The surface this binder covers is a mostly helical face of a YaaL family protein from a Clostridiaceae bacterium, where exposed aromatic and aliphatic side chains lie among charged ones. The binder is a 64-residue minibinder that lays two helices, joined by a loop, across that face. None of these designs has been made or assayed, and all structures and binding effects are computed.

Target sequence: MGAELVKYGPGNSIKPKSVKRPVFRRSRASAALTCEERHIIDAALRAKEEWLEAGINFEQVTDELLVDYYTYRMKACESKYTYFLRLAKTKGLSHYLQV

Starting binder: SKEEKKKALKMKIDRIKEFIAFFSGKLKKAKEEDDSDQAVAALEDMLAFLQRILDRLKEKLANV

This is the structural model for those sequences.
Amino acid sequence: MGAELVKYGPGNSIKPKSVKRPVFRRSRASAALTCEERHIIDAALRAKEEWLEAGINFEQVTDELLVDYYTYRMKACESKYTYFLRLAKTKGLSHYLQV
Amino acid sequence: SKEEKKKALKMKIDRIKEFIAFFSGKLKKAKEEDDSDQAVAALEDMLAFLQRILDRLKEKLANV
């Protein structure tokens, strides 16, 4: 539902908008993140790191039980990562996760 | 031992192939349902990661 008004971007020095922007919804260049938004971004990034680590460990271990353990761990981390990615998209935070 | 290394590598390859098949199905479904571009991109990223693991495991198996 956002409006497509507003020039985002860090460099809107040219025209300071005119004014009456009541609720910030579309510009992300200068917005401060709430604690909730920061938590969502951090959780997604951590879940991706945990997923990658599980893959590295999976590749490294040779014991059959450890291979199975890291198999299940990768599955769990994928679900967590996907969940927070969808939540971030719902809140307009996707650009923080594309780097 | 060589045989133990081969067994572990073949098992890992089997598991990764199952993962790739599973996520390929999810990706196909996400595209058919017009899911978000980010959900599609996340699945593509995960598939690329799994494919890199599979490629490395196959190379290691060939060199055992």

Each round makes substitutions in the binder and compares the variant with the parent, the best design so far.

The first round is p.Ile53His/p.Leu57Phe, both in the second helix. Ile53 rests against the target's Gly55, Phe58 and Glu59, while Leu57 only grazes the latter two. Introduce this pair and what you get is a steep decline in predicted binding. The variant cannot be placed reliably on the target, so there are no new contacts to read. Two rigid rings may be hard to fit here, but neither can be blamed individually.

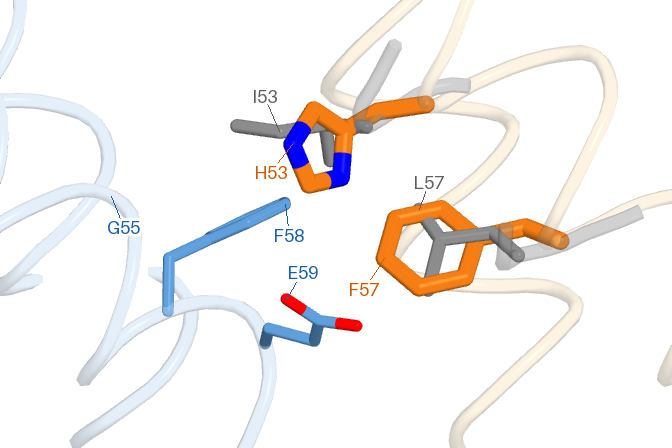
The p.Ile53His/p.Leu57Phe sites beside target Gly55, Phe58 and Glu59, with old side chains gray, new ones orange and target residues blue. These views use one predicted model apiece and draw its polar contacts as dashes; a bond that most other predictions lack is treated as absent in the text.

Next, p.Ile53Met changes only the isoleucine lying on Gly55, Phe58 and Glu59. Given this substitution, the binder is expected to bind better. Methionine touches the same residues, and its flexible, unbranched chain may fit more closely over the space left by the glycine. The gain comes despite binder Lys12 losing its hydrogen bond to the Phe58 backbone and binder Asp45 its salt bridge to Lys48. This variant becomes the parent.

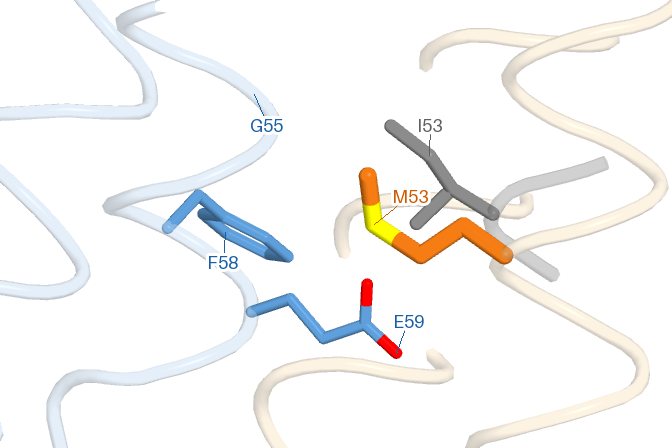
The p.Ile53Met substitution with target Gly55, Phe58 and Glu59.

The substitution p.Asp45Glu lengthens a second-helix residue that now has no stable contact with the target. The computed verdict is essentially unchanged binding. Glutamate does reach the target's Lys48, but an exposed salt bridge competes with water and may be worth little. The parent keeps Asp45.

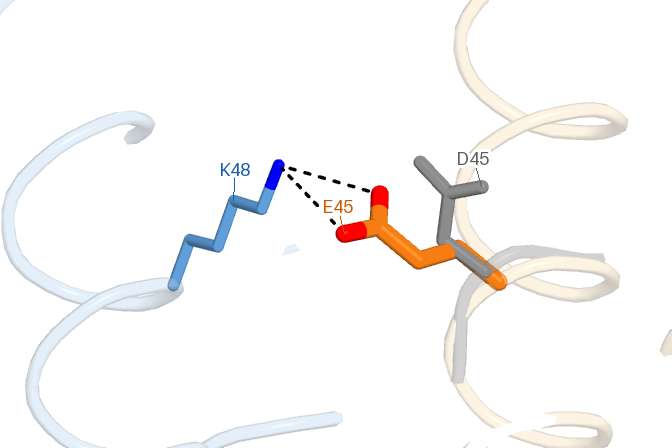
The p.Asp45Glu substitution with target Lys48.

In the first helix, p.Ala8Ile replaces an alanine that just brushes the target's Thr62. Set against the parent, the variant is predicted to be far superior. Isoleucine packs against Thr62 and Glu64, probably filling space that a methyl group leaves empty. Farther along the binder, Phe22 and Lys26 gain contacts with Glu78 and Thr82, and Asp35 pairs with Lys89, although Met46 leaves Glu78. A small resettling of the whole binder may therefore contribute. Ile8 joins Met53 in the parent.

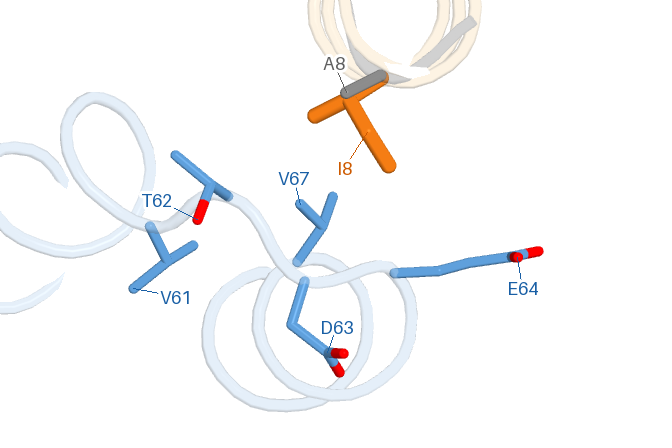
The p.Ala8Ile substitution with target Val61, Thr62, Asp63, Glu64 and Val67.

With p.Met46Tyr/p.Met53Leu, two second-helix methionines change: Met46 lies on the target's Trp51, and Met53 on Gly55, Phe58 and Glu59. In the prediction, this variant behaves as a weaker binder, and it is dropped. Tyr46 adds a contact with Tyr81, but Leu53 misses Gly55, and binder Phe49 loses touch with Ile56. Looser packing around position 53 is plausible, though the tyrosine could also be responsible.

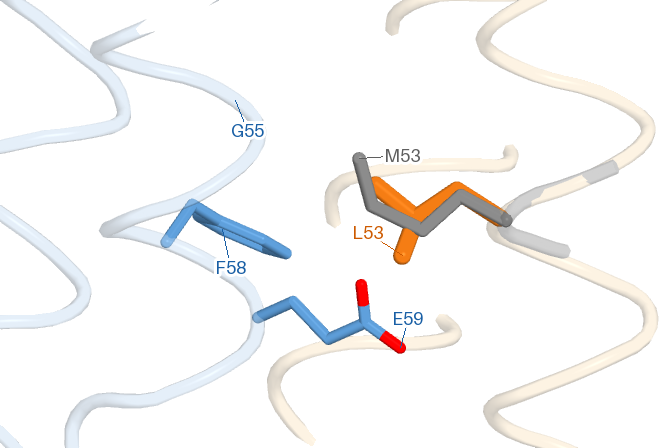
The p.Met53Leu substitution with target Gly55, Phe58 and Glu59.

In the binder's loop, p.Asp35Tyr replaces an aspartate that forms a salt bridge with the target's Lys89. The change does not appreciably alter predicted affinity. Tyrosine lies against Leu85 and Lys89, while binder Glu33 and Ser36 gain hydrogen bonds to Lys89 and Ser94, respectively. These contacts seem only to repay the lost charge pair, and Asp35 stays.

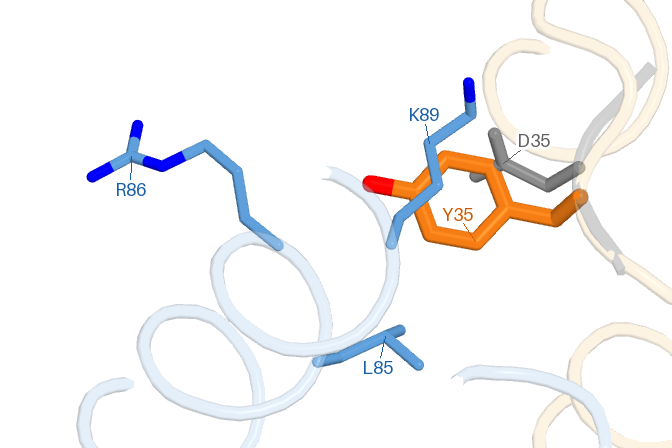
The p.Asp35Tyr substitution with target Leu85, Arg86 and Lys89, the old binder overlaid on the new pose.

The next round, p.Asp45Trp/p.Leu50Trp, returns to the second helix. In the current parent, Asp45 pairs with the target's Lys48 and touches Val99, while Leu50 sits on Trp51. Introduce both tryptophans and modelled binding declines, so neither is kept. Trp45 spreads over Lys48, Trp51 and Leu52, and Trp50 reaches Trp51 and Met74. However, the salt bridge disappears, and the binder's Phe22, Phe23 and Phe49 each lose a contact. The added bulk may displace packing that was already useful.

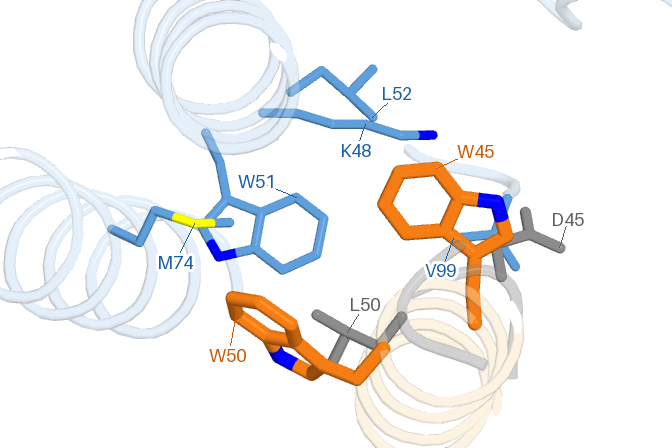
The p.Asp45Trp/p.Leu50Trp substitutions with target Lys48, Trp51, Leu52, Met74 and Val99.

The pair p.Lys12Leu/p.Leu50Met alters both helices. Lys12 lies along the target's Phe58 and Val67 and hydrogen-bonds to the backbone of Glu59 and Val61; Leu50 contacts Trp51. A binder given these substitutions is expected to bind about as well as before. Leu12 packs against Phe58, Val61 and Val67, and Met50 remains on Trp51. Extra nonpolar contact may offset the lost hydrogen bonds, though the two substitutions could also mask each other. The parent stands.

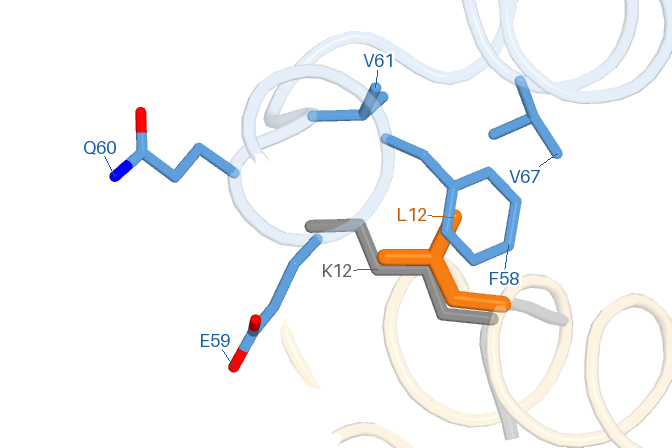
The p.Lys12Leu substitution with target Phe58, Glu59, Gln60, Val61 and Val67.

In p.Gln38Leu/p.Arg56Gln, the changes fall toward opposite ends of the second helix. Gln38 skims the target's Ser94 and His95, and Arg56 forms a salt bridge with Glu59. The predicted verdict is sharply reduced binding, and the pair is discarded. Leu38 finds Leu85, Ser94 and Leu97, but neutral Gln56 scarcely reaches Glu59. Losing that charge pair is a reasonable suspect, although this round cannot separate it from an effect of the leucine.

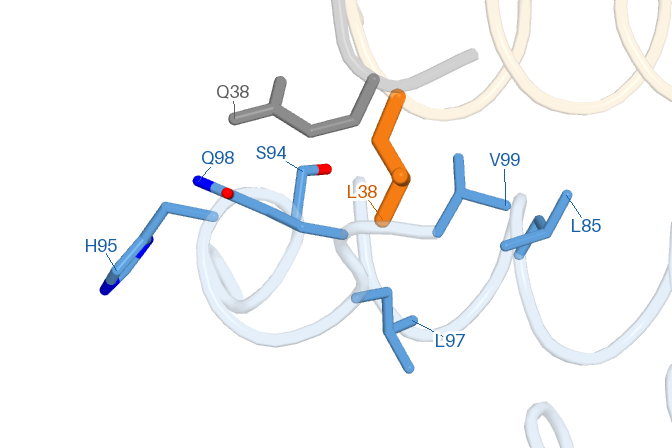
The p.Gln38Leu substitution with target Leu85, Ser94, His95, Leu97, Gln98 and Val99.

Near the binder's C-terminus, p.Lys60His replaces another salt-bridge partner of the target's Glu59. Compared with the parent, its computed binding is practically indistinguishable. The shorter, mostly neutral histidine makes no lasting target contact, which suggests that this outlying bridge adds little while Arg56 is present. Lys60 is retained.

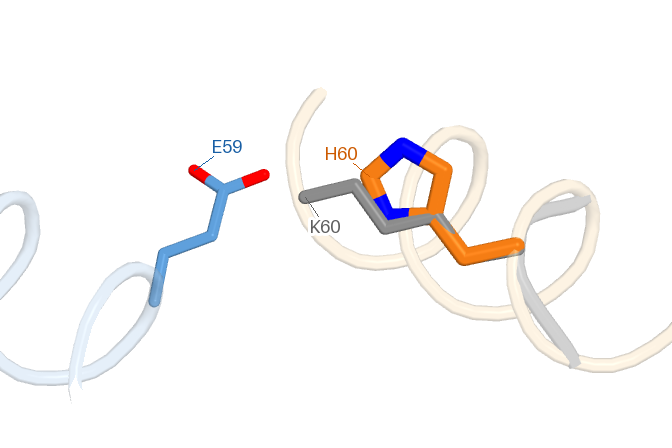
The p.Lys60His substitution with target Glu59.

Back in the first helix, p.Ile8Phe enlarges the side chain resting on the target's Thr62 and Glu64. This variant is modelled as a much weaker binder, so Ile8 stays. Phenylalanine touches Asp63 as well, but binder Lys7 loses its salt bridge to Glu64, and Phe22 and Phe49 lose contacts farther away. Since isoleucine outperforms both alanine and phenylalanine, the site probably suits a medium-sized side chain, with a broad ring shifting the binder.

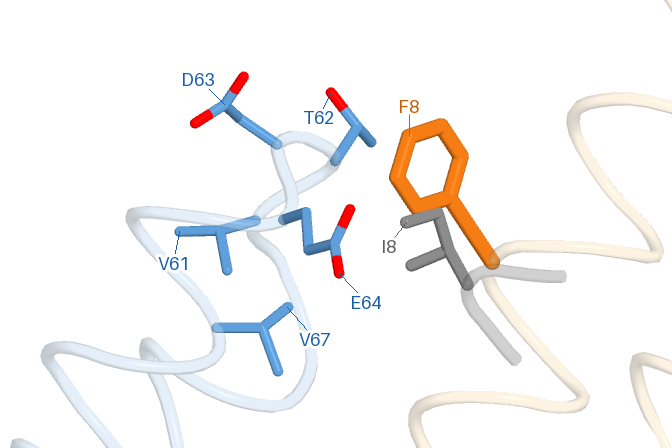
The p.Ile8Phe substitution with target Val61, Thr62, Asp63, Glu64 and Val67.

The substitution p.Lys60Arg puts a different positive group in place of the lysine paired with the target's Glu59. It leaves expected affinity about where it was and is not adopted. Arginine makes only glancing contact with Glu59. As with histidine, the bridge goes at no evident cost, so position 60 appears permissive.

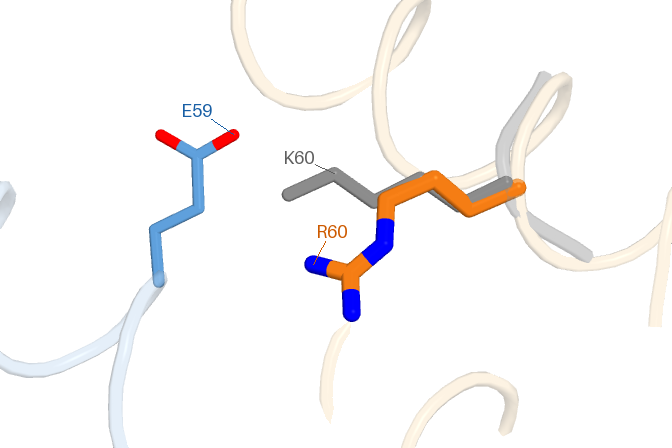
The p.Lys60Arg substitution with target Glu59.

With p.Phe22Glu, an acid replaces a first-helix ring that leans on the target's Glu78. Introduce it and you get no real shift in predicted binding. Glu22 puts a negative charge near Glu78, and binder Lys26 loses its hydrogen bond to Thr82. Both look unfavorable, so the contacts do not explain the tolerance. The parent keeps Phe22.

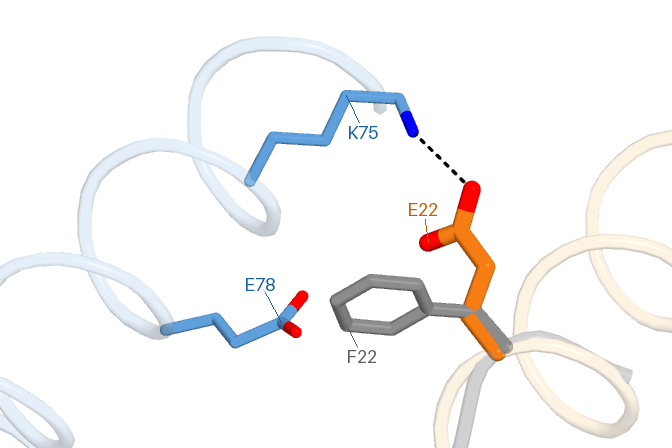
The p.Phe22Glu substitution with target Lys75 and Glu78.

The round p.Ile8Lys/p.Phe23Tyr also stays within the first helix. Ile8 contacts the target's Thr62 and Glu64, and Phe23 contacts Trp51 and Glu78. Given both substitutions, the binder is predicted to bind worse, and they are set aside. Tyr23 keeps its packing and adds a hydrogen bond to Trp51. Lys8 bonds to the Thr62 backbone but gives up the isoleucine's packing, and the bridge from binder Lys7 to Glu64 is lost again. That points toward position 8, though the tyrosine is not tested alone.

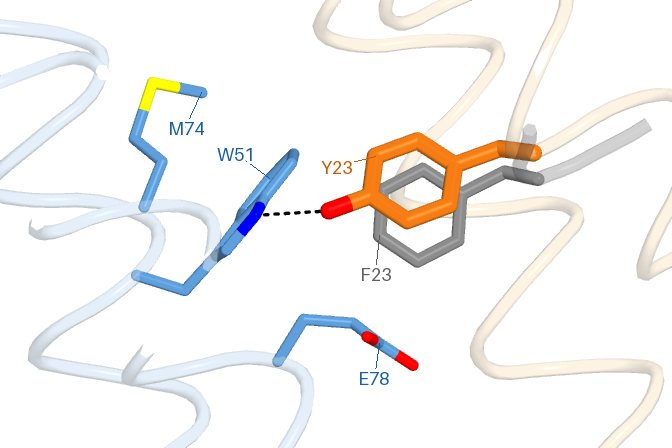
The p.Phe23Tyr substitution with target Trp51, Met74 and Glu78.

In p.Met46Val/p.Met53Tyr, the methionine on the target's Trp51 shrinks and the one over Gly55, Phe58 and Glu59 becomes aromatic. The computed verdict is greatly reduced binding, with no dependable bound arrangement, and the parent is unchanged. Both variants with a ring at position 53 have had this result, hinting at crowding, but each carries a second substitution. Here valine, which is short and poorly suited to helices, could also matter.

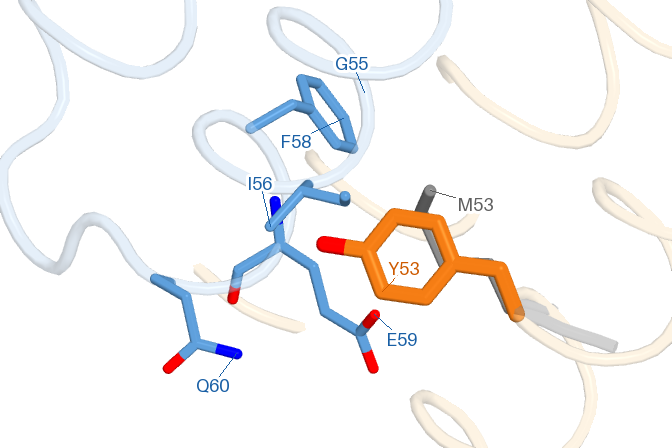
The p.Met53Tyr substitution with target Gly55, Ile56, Phe58, Glu59 and Gln60, the variant overlaid on the earlier design's pose.

The pair p.Ser36Asn/p.Ala39Glu sits where the binder's loop enters the second helix. Ser36 only brushes the target's Ser94, and Ala39 is at the fringe of Leu85. Set against the parent, the variant's predicted binding is superior. Asn36 hydrogen-bonds to Lys89, while Glu39 lies along Leu85 and forms a salt bridge with Arg86. Binder Asp35 trades its salt bridge with Lys89 for a backbone hydrogen bond, and Gln38 bonds to the Leu97 backbone. Longer polar side chains seem to suit this basic patch, though their shares of the gain are unknown. Both are carried forward.

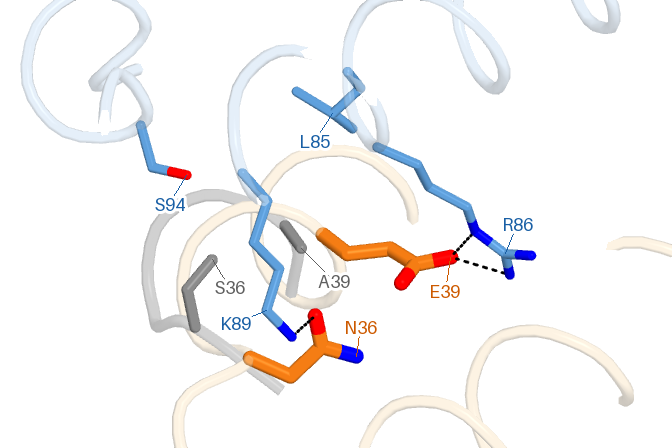
The p.Ser36Asn/p.Ala39Glu substitutions with target Leu85, Arg86, Lys89 and Ser94.

That variant is the best overall. It carries p.Ala8Ile/p.Ser36Asn/p.Ala39Glu/p.Ile53Met and is predicted to bind far better than the starting design, through a confidently modelled interface.

Final binder: SKEEKKKILKMKIDRIKEFIAFFSGKLKKAKEEDDNDQEVAALEDMLAFLQRMLDRLKEKLANV

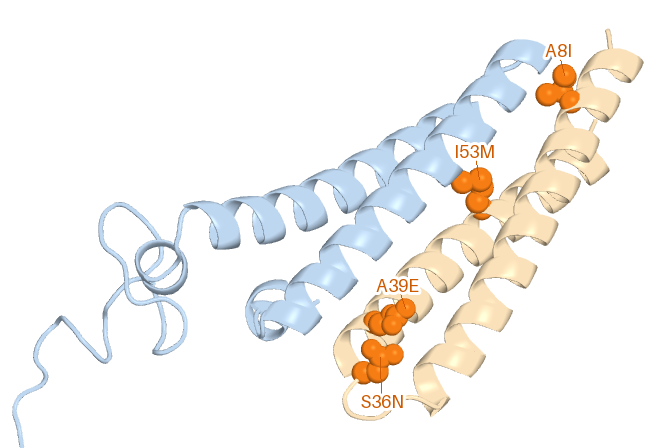
The final complex, with the target pale blue, the binder pale orange and side chains that differ from the start as orange spheres.

On this target, the predictions favor well-fitted nonpolar side chains with polar partners around them. The clearest preferences are for a medium-sized aliphatic residue, isoleucine, at binder position 8 beside the target's Glu64, and for flexible methionine at 53 over Gly55, Phe58 and Glu59. Binder Met46, Phe49 and Leu50 cover the target's Trp51, while Met11, Lys12, Arg15, Ile16 and Phe19 line the stretch from Phe58 to Lys75. Several of these are never varied, so their value is inferred from contacts alone.

At the edges, the models favor asparagine at binder position 36 together with glutamate at 39, facing the target's Lys89 and Arg86, and tentatively support keeping Arg56 opposite Glu59. Positions 22, 35 and 60 accept the substitutions tried without benefit. The predictions argue against phenylalanine at 8 and, less certainly, against lysine there, rings at 53, and tryptophans at both 45 and 50. Extra contacts alone do not promise better predicted binding, especially when a larger side chain makes them at the expense of existing packing.